Changes to an antibody Fv against the ribonuclease E inhibitor RraB

The Fv covered the face of a β-sheet on RraB, a ribonuclease E inhibitor from Bacillales, along with the neighboring loops and parts of the helices. On this surface, exposed aromatic and aliphatic side chains lay among many aspartates and glutamates.

Target sequence: MSETIEELRQRESLDLETINALKKEGSNFEKEHYLEHYFFLKTESSIEEIARRLNDMGYDLYEPNLVEEDQQELFMFKVAKKCFIEPDMIFETTKYLTELAIQFGGSASCYDGWETQVIK

Starting Fv: VH: EVQLVESGAEVKKPGASVKVSCKASGYVFAQNFLHWVRQAPGQRLEWMGWIRVRNGRKKYSQKFQDRVTITRDTSASTAYMELSSLRSEDTAIYYCAREPFAESNGGHIKSSDALAYWGQGTLVTVSS VL: QSALTQPASVSGSPGQSITISCTGTSSDVENLRAVSWFQQHPGKAPKLMLYDDSKRASGVSSRFSGSKSGNTASLTISGLQAEDEADYYCSSLGSSGMVVFGGGTKLTVL

The two are predicted to dock like this:
Amino acid sequence: MSETIEELRQRESLDLETINALKKEGSNFEKEHYLEHYFFLKTESSIEEIARRLNDMGYDLYEPNLVEEDQQELFMFKVAKKCFIEPDMIFETTKYLTELAIQFGGSASCYDGWETQVIK
Amino acid sequence: EVQLVESGAEVKKPGASVKVSCKASGYVFAQNFLHWVRQAPGQRLEWMGWIRVRNGRKKYSQKFQDRVTITRDTSASTAYMELSSLRSEDTAIYYCAREPFAESNGGHIKSSDALAYWGQGTLVTVSS
Amino acid sequence: QSALTQPASVSGSPGQSITISCTGTSSDVENLRAVSWFQQHPGKAPKLMLYDDSKRASGVSSRFSGSKSGNTASLTISGLQAEDEADYYCSSLGSSGMVVFGGGTKLTVL
């Protein structure tokens, strides 16, 4: 299963909003930023499948935290990697992470976007 | 610089509600998590909950979950904590706080619950 | 639900070293992770001093050091100064994803 057109458009719109907010805050786009990506997953099996693939791609993997949403338990799982902030590279990255979320988490919404520190 | 600025002190009667705000600046507000912590006079720090600013996902302390509501308004770069059915023992300073930014760790798994940035605190006094 | 035990008070003289302990109870001992330490002066917000057991927060003096061994974490303040007089709290991530604070330790500099 793949992203819908609406999901893709929303994902890229949110990526651009974050990039533009970093520009507004004066981040130095000539430097690599350490991007933290968030997954919210129902099972440890989903975490293991995603973690294995992202470890092979050089992501730093963080210990999952148990969280609660609407009386259901979820695992928050963070991965992070340095990269340059370029829209096309970000779109490719978030597309791939969303595809992992669909394949192993069951929906695109299991990938919950990315954040990074402003670097001057 | 990162700053968290909270709303002013409040005086409430038992049974009322209070809503404390926390305005963030100096970073992209959709960052990670914002926590609420309170401290009654002479007492320990008590964690109340967190909100993931980007999407409104939240976790509440079991002690407060029936009375607390944590929300945010991303367009205003502001988070809110509302505590209902106030009692005199809810008299406390209420803080918002957030985690430090992550640093590369070379692929090692590590978790952090540190609270690096704090608001100045909002005194809520509940008296009859 | 206080899962982290700290001594209620500690005292020392200027120039001495002191250590404040933070010990997990049996319910949170298996879940004691990534200990942080906070300094709080009267009327002020807590200030992060150490995190991840031993990393100093930005701008924190090297007189502050931290360690963790087994189920006990320690904050050590060397070269004690009058301005170190404050309350000190440890924290850890609990098993349910909740942040857990210790009961606090009042440091008096005599």

Every structure and effect on binding here was a computed prediction, plausible perhaps, but never measured. Binder residues are marked VH or VL, and numbering runs sequentially along each chain, without an antibody scheme.

1. VH G26L, in CDR-H1, left the Fv a much weaker predicted binder. The glycine had only grazed target E25, and the mutant could not be placed reliably on the target. Leucine may have been too bulky, or the loop may have needed a backbone shape that glycine adopts more easily.

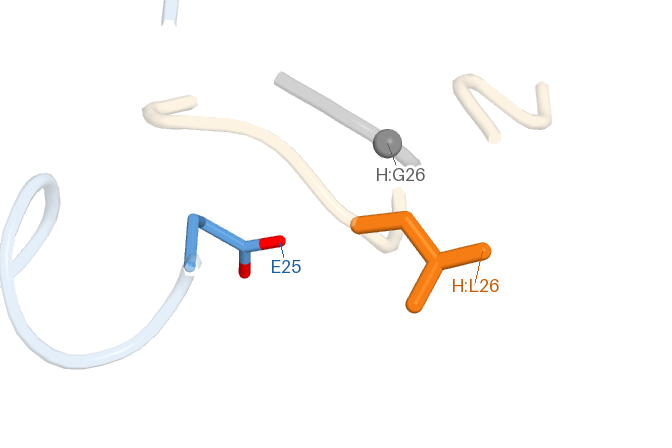
VH G26L beside target E25, with the old side chain in gray, the new one in orange and target residues in blue. Here and below, any dashes link polar atoms that lie close in one sampled model; some don't hold up in repeat predictions, and the text doesn't count them.

2. VH R52G, F101L and H108F together were predicted to be very unfavorable. VH R52 had lain against target Y38 and F40, hydrogen-bonded to the D112 backbone and formed salt bridges with D112 and E115. VH F101 had rested on target Q117, while VH H108 brushed target L61. No dependable complex emerged. Losing an arginine suited to both aromatic and acidic neighbors was a likely cause, although the three changes were not separated.

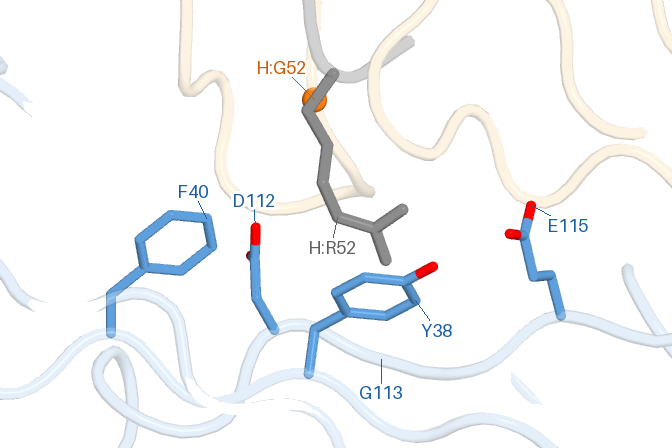
VH R52G with target Y38, F40, D112, G113 and E115.

3. With VH G107D installed in CDR-H3, the Fv was predicted to bind about equally well. The glycine's backbone hydrogen bond to target D60 disappeared, and the aspartate found no lasting partner. A new salt bridge between VH K110 and target E63 may have compensated. The change was not kept.

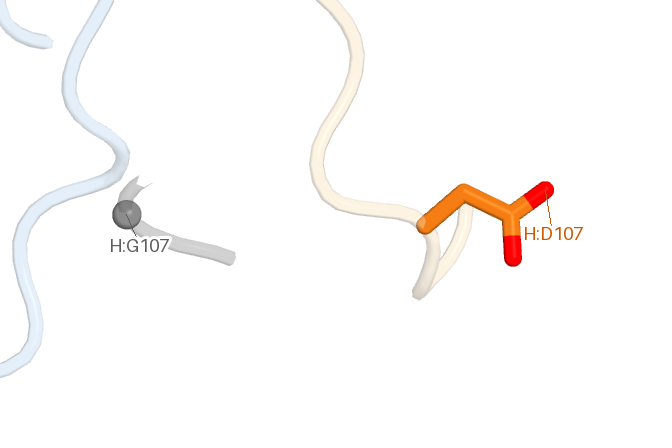
VH G107D, with the old binder laid onto the new pose and no target residue near enough to draw.

4. VH R57Y, G107F and H108Y made for a much weaker binder in the prediction. VH R57, in CDR-H2, had leaned on target F40 and paired with E69, while VH G107 and H108 had met target D60 and L61, respectively. The mutant's placement was too uncertain to read contacts from. The lost charge or crowding by the new rings could have been responsible.

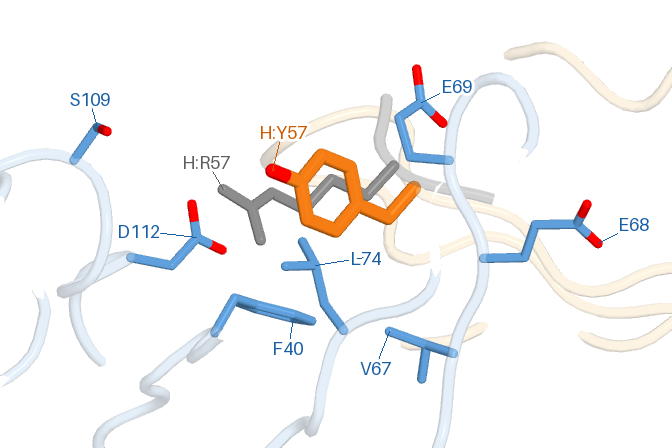
VH R57Y amid target residues including F40, E69 and L74.

5. VH Q31K, in CDR-H1, was unfavorable for modelled binding. The glutamine had lain against target E115 and hydrogen-bonded to the T116 backbone, whereas the lysine mutant had no trustworthy binding position. A nearby acid was apparently not enough to make lysine suit this site. The starting Fv remained the best design so far.

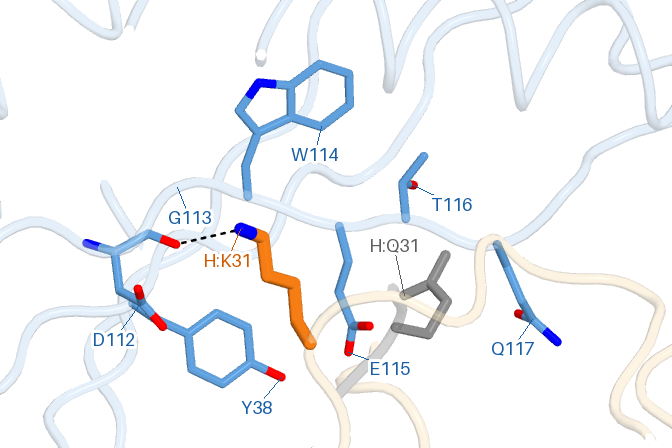
VH Q31K with target Y38 and the stretch from D112 to Q117.

6. With VH S104P in CDR-H3, the Fv became a superior predicted binder. Proline kept the serine's packing against target Y34 and K82 but gave up its hydrogen bond to D60. The contacts alone did not explain the gain, though the ring may have stiffened the loop in a useful shape. This mutant became the best design so far.

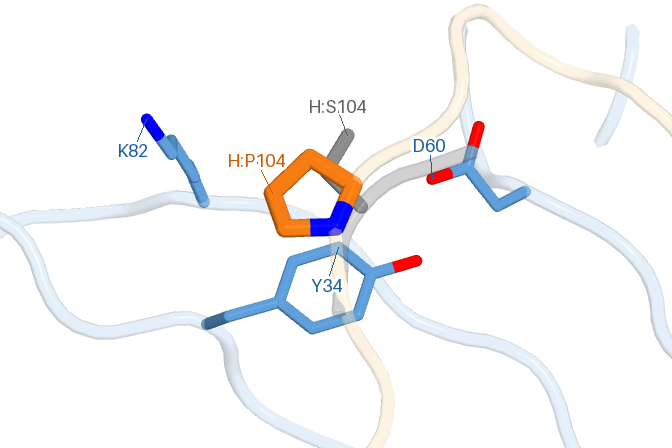
VH S104P with target Y34, D60 and K82.

7. VH F101S and S112D, both in CDR-H3, left predicted binding far weaker and were dropped. The phenylalanine had covered target T116 and Q117, and VH S112 had just reached target N65. The new complex was too uncertain to interpret. Removing an aromatic contact and adding a carboxylate near an acidic surface were both plausible costs.

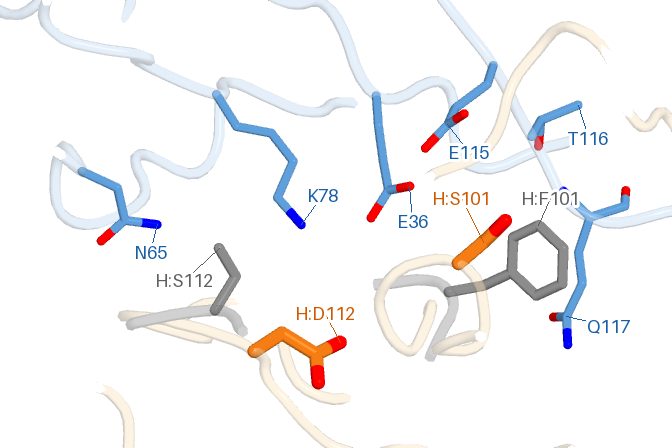
VH F101S and S112D with target E36, N65, K78, E115, T116 and Q117.

8. VH R98A, at the base of CDR-H3, was computed to be unfavorable. In the best design so far, the arginine formed a salt bridge with target E115, but alanine made no consistent contact. The backbones of VH N105 and G106 picked up hydrogen bonds to target D60, which seemingly did not repay the lost charge pair. The arginine stayed.

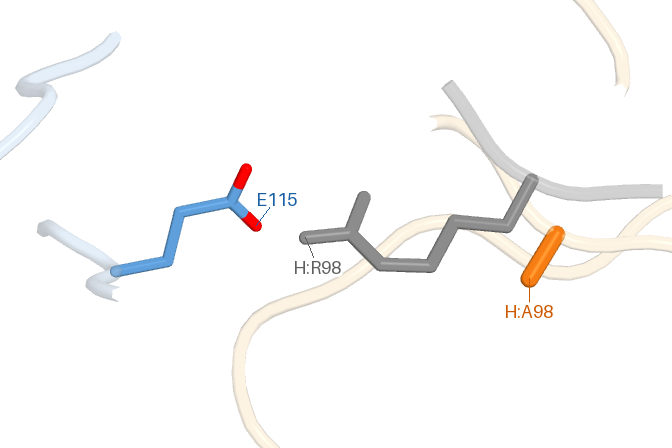
VH R98A beside target E115.

9. With VH I109W and VL S96A installed, the Fv was expected to bind better. In CDR-H3, isoleucine had contacted target Y62 and E63, and tryptophan settled against Y62. In CDR-L3, serine had skimmed target L66, and alanine lightly touched V67 and E68 as well. Elsewhere, VH N32 gained packing against target E115, and VH N55 against target D112. Pairing two aromatic side chains may have helped, but neither change was tested alone. Both were carried forward.

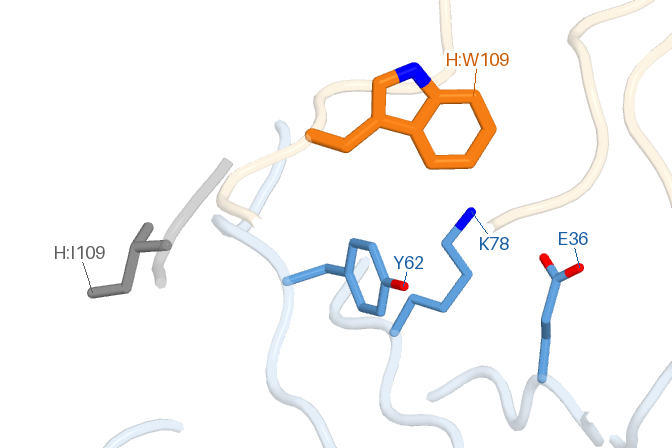
VH I109W with target E36, Y62 and K78, the old binder laid onto the new pose.

10. VH Q31T, N105G and K110R produced a stronger predicted binder. Threonine preserved the glutamine's packing against target W114 and E115, without the hydrogen bond it had by then made to T18. Glycine replaced the asparagine's backbone hydrogen bond to target D60 with a faint contact. Where lysine had scarcely reached target E63, arginine lay on Y62 and formed main-chain hydrogen bonds with the backbones of L61 and E63. That strand-like pairing was an attractive explanation, but the gain belonged to the set, and all three were kept.

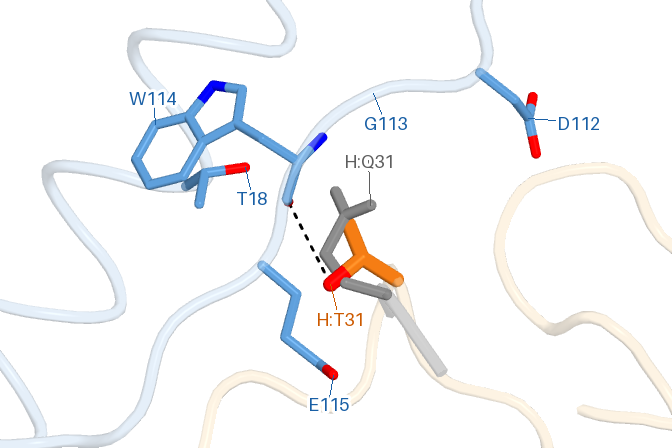
VH Q31T with target T18, D112, G113, W114 and E115.

11. VH R110K with Y117I, both in CDR-H3, was strongly unfavorable in the prediction. The restored lysine made the same contacts as the arginine, and isoleucine lost only the tyrosine's glancing contact with target Q117, so the local contacts did not explain the large drop. Farther away, VH R57 and K59 gained salt bridges to target E69 and E68. Meanwhile, the VH G26 hydrogen bond to target E25 vanished, as did the VH R54 salt bridge and VH N55 packing at target D112. The Fv may have shifted on the sheet. Neither change was retained.

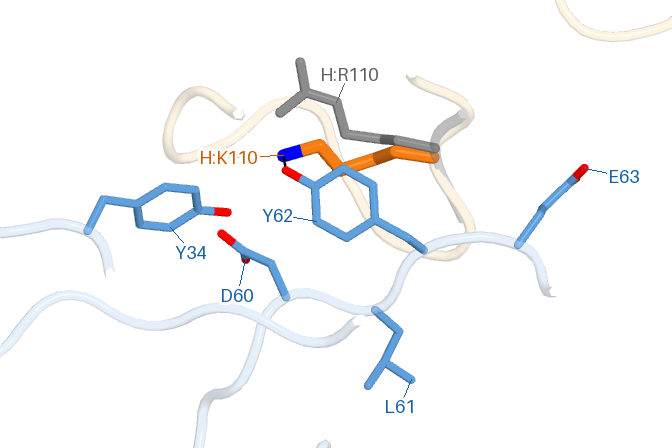
VH R110K with target Y34, D60, L61, Y62 and E63.

12. With VH N32H in CDR-H1, the Fv was modelled as a superior binder. Asparagine had hardly engaged target E115, whereas histidine packed against it and hydrogen-bonded to it through both backbone and side chain. VH H108 also gained packing against target D60 and L61, although VH F101 lost its packing with target E115, and VH W109 with target A51 and E63. The polar ring's fuller hold on the glutamate probably helped outweigh those losses, and the change was kept.

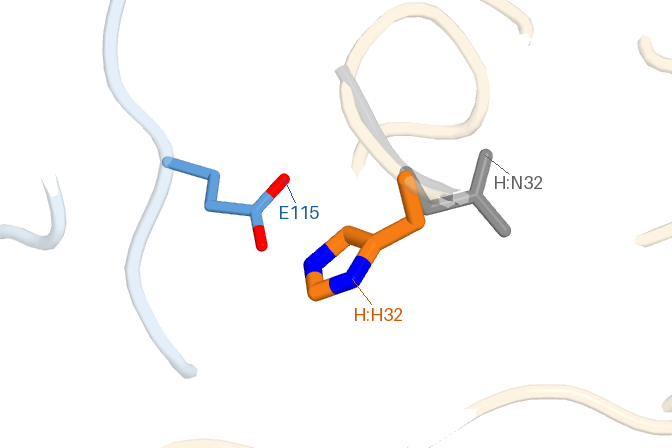
VH N32H beside target E115.

13. VH N55S, in CDR-H2, left the Fv a far weaker predicted binder. Serine kept the hydrogen bond to target D112 but not the asparagine's packing against it. Neighboring packing went too: VH R52 with target F40, VH R54 with target D112, and VH R57 with target L74. VH R57 instead engaged target E69 and the backbone of target S109. The larger amide seemed to help seat the whole loop, and it stayed.

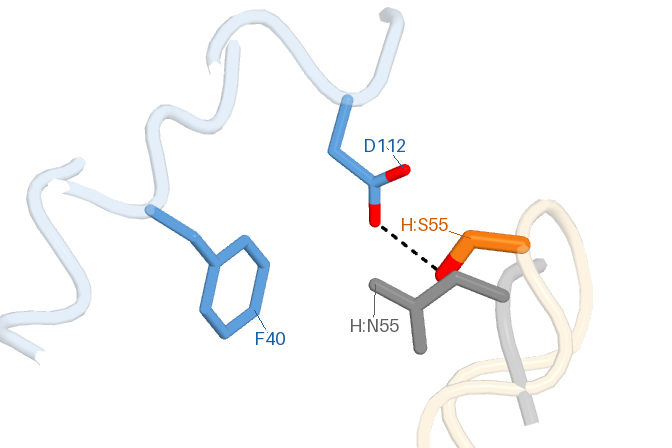
VH N55S with target F40 and D112.

14. VH F101Y with VL L93H and G97A was unfavorable for predicted binding. Tyrosine still covered target T116 and Q117. In CDR-L3, histidine pressed on target N65, which leucine had only brushed, while alanine traded the glycine's main-chain hydrogen bond with target L66 for packing against V67. VH G105 gained a backbone hydrogen bond to target D60, but VH H108 lost its packing there and its hydrogen bonds to target N55 and L61. The lost bonds may have mattered more than the new contacts, though no single change could be blamed. None was kept.

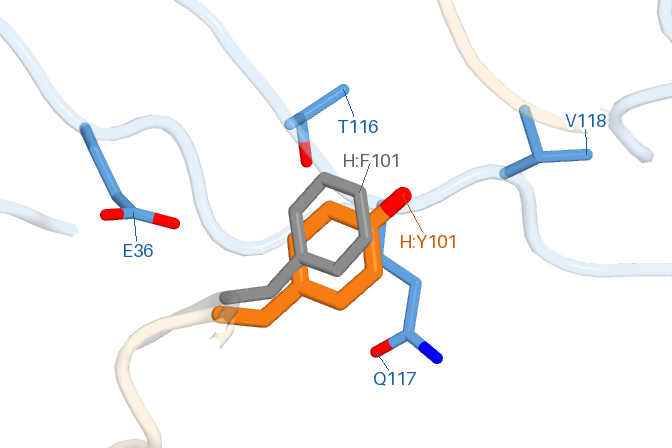
VH F101Y with target E36, T116, Q117 and V118.

The best design overall was mutant 12, predicted to bind far better than the starting Fv, with a confidently modelled interface. It carried VH Q31T, N32H, S104P, N105G, I109W and K110R, plus VL S96A.

Final Fv: VH: EVQLVESGAEVKKPGASVKVSCKASGYVFATHFLHWVRQAPGQRLEWMGWIRVRNGRKKYSQKFQDRVTITRDTSASTAYMELSSLRSEDTAIYYCAREPFAEPGGGHWRSSDALAYWGQGTLVTVSS VL: QSALTQPASVSGSPGQSITISCTGTSSDVENLRAVSWFQQHPGKAPKLMLYDDSKRASGVSSRFSGSKSGNTASLTISGLQAEDEADYYCSSLGSAGMVVFGGGTKLTVL

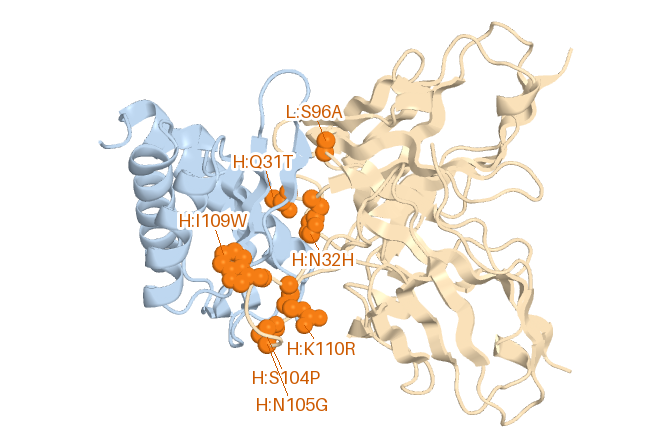
The whole final complex, with the target in pale blue, the binder in pale orange and side chains that differ from the start as orange spheres.

The predictions favored a binder that held the target's D112 to Q117 stretch with closely fitting, mostly polar side chains. That meant histidine at VH 32 and the neutral threonine at VH 31 against target E115, and asparagine at VH 55 with arginines at VH 52 and 54 around target D112. Arginine was also preferred to alanine at VH 98. VH F33 and R52 covered target Y38 and F40, while VH F101 covered target T116 and Q117.

Across the sheet, the favored CDR-H3 had proline at VH 104 against target Y34 and K82. VH W109 and R110, each introduced alongside other changes, packed against target Y62 and paired with the backbone on either side of it. VL contributed a small edge, including the main-chain bond from VL G97 to target L66.

The predictions argued against leucine at VH 26, lysine at VH 31 and shortening VH N55 to serine. Replacements of VH R52, R57, F101 or H108 also fared poorly, although only combinations were tried. On this acidic surface, fit and backbone hydrogen bonding appeared to matter alongside charge.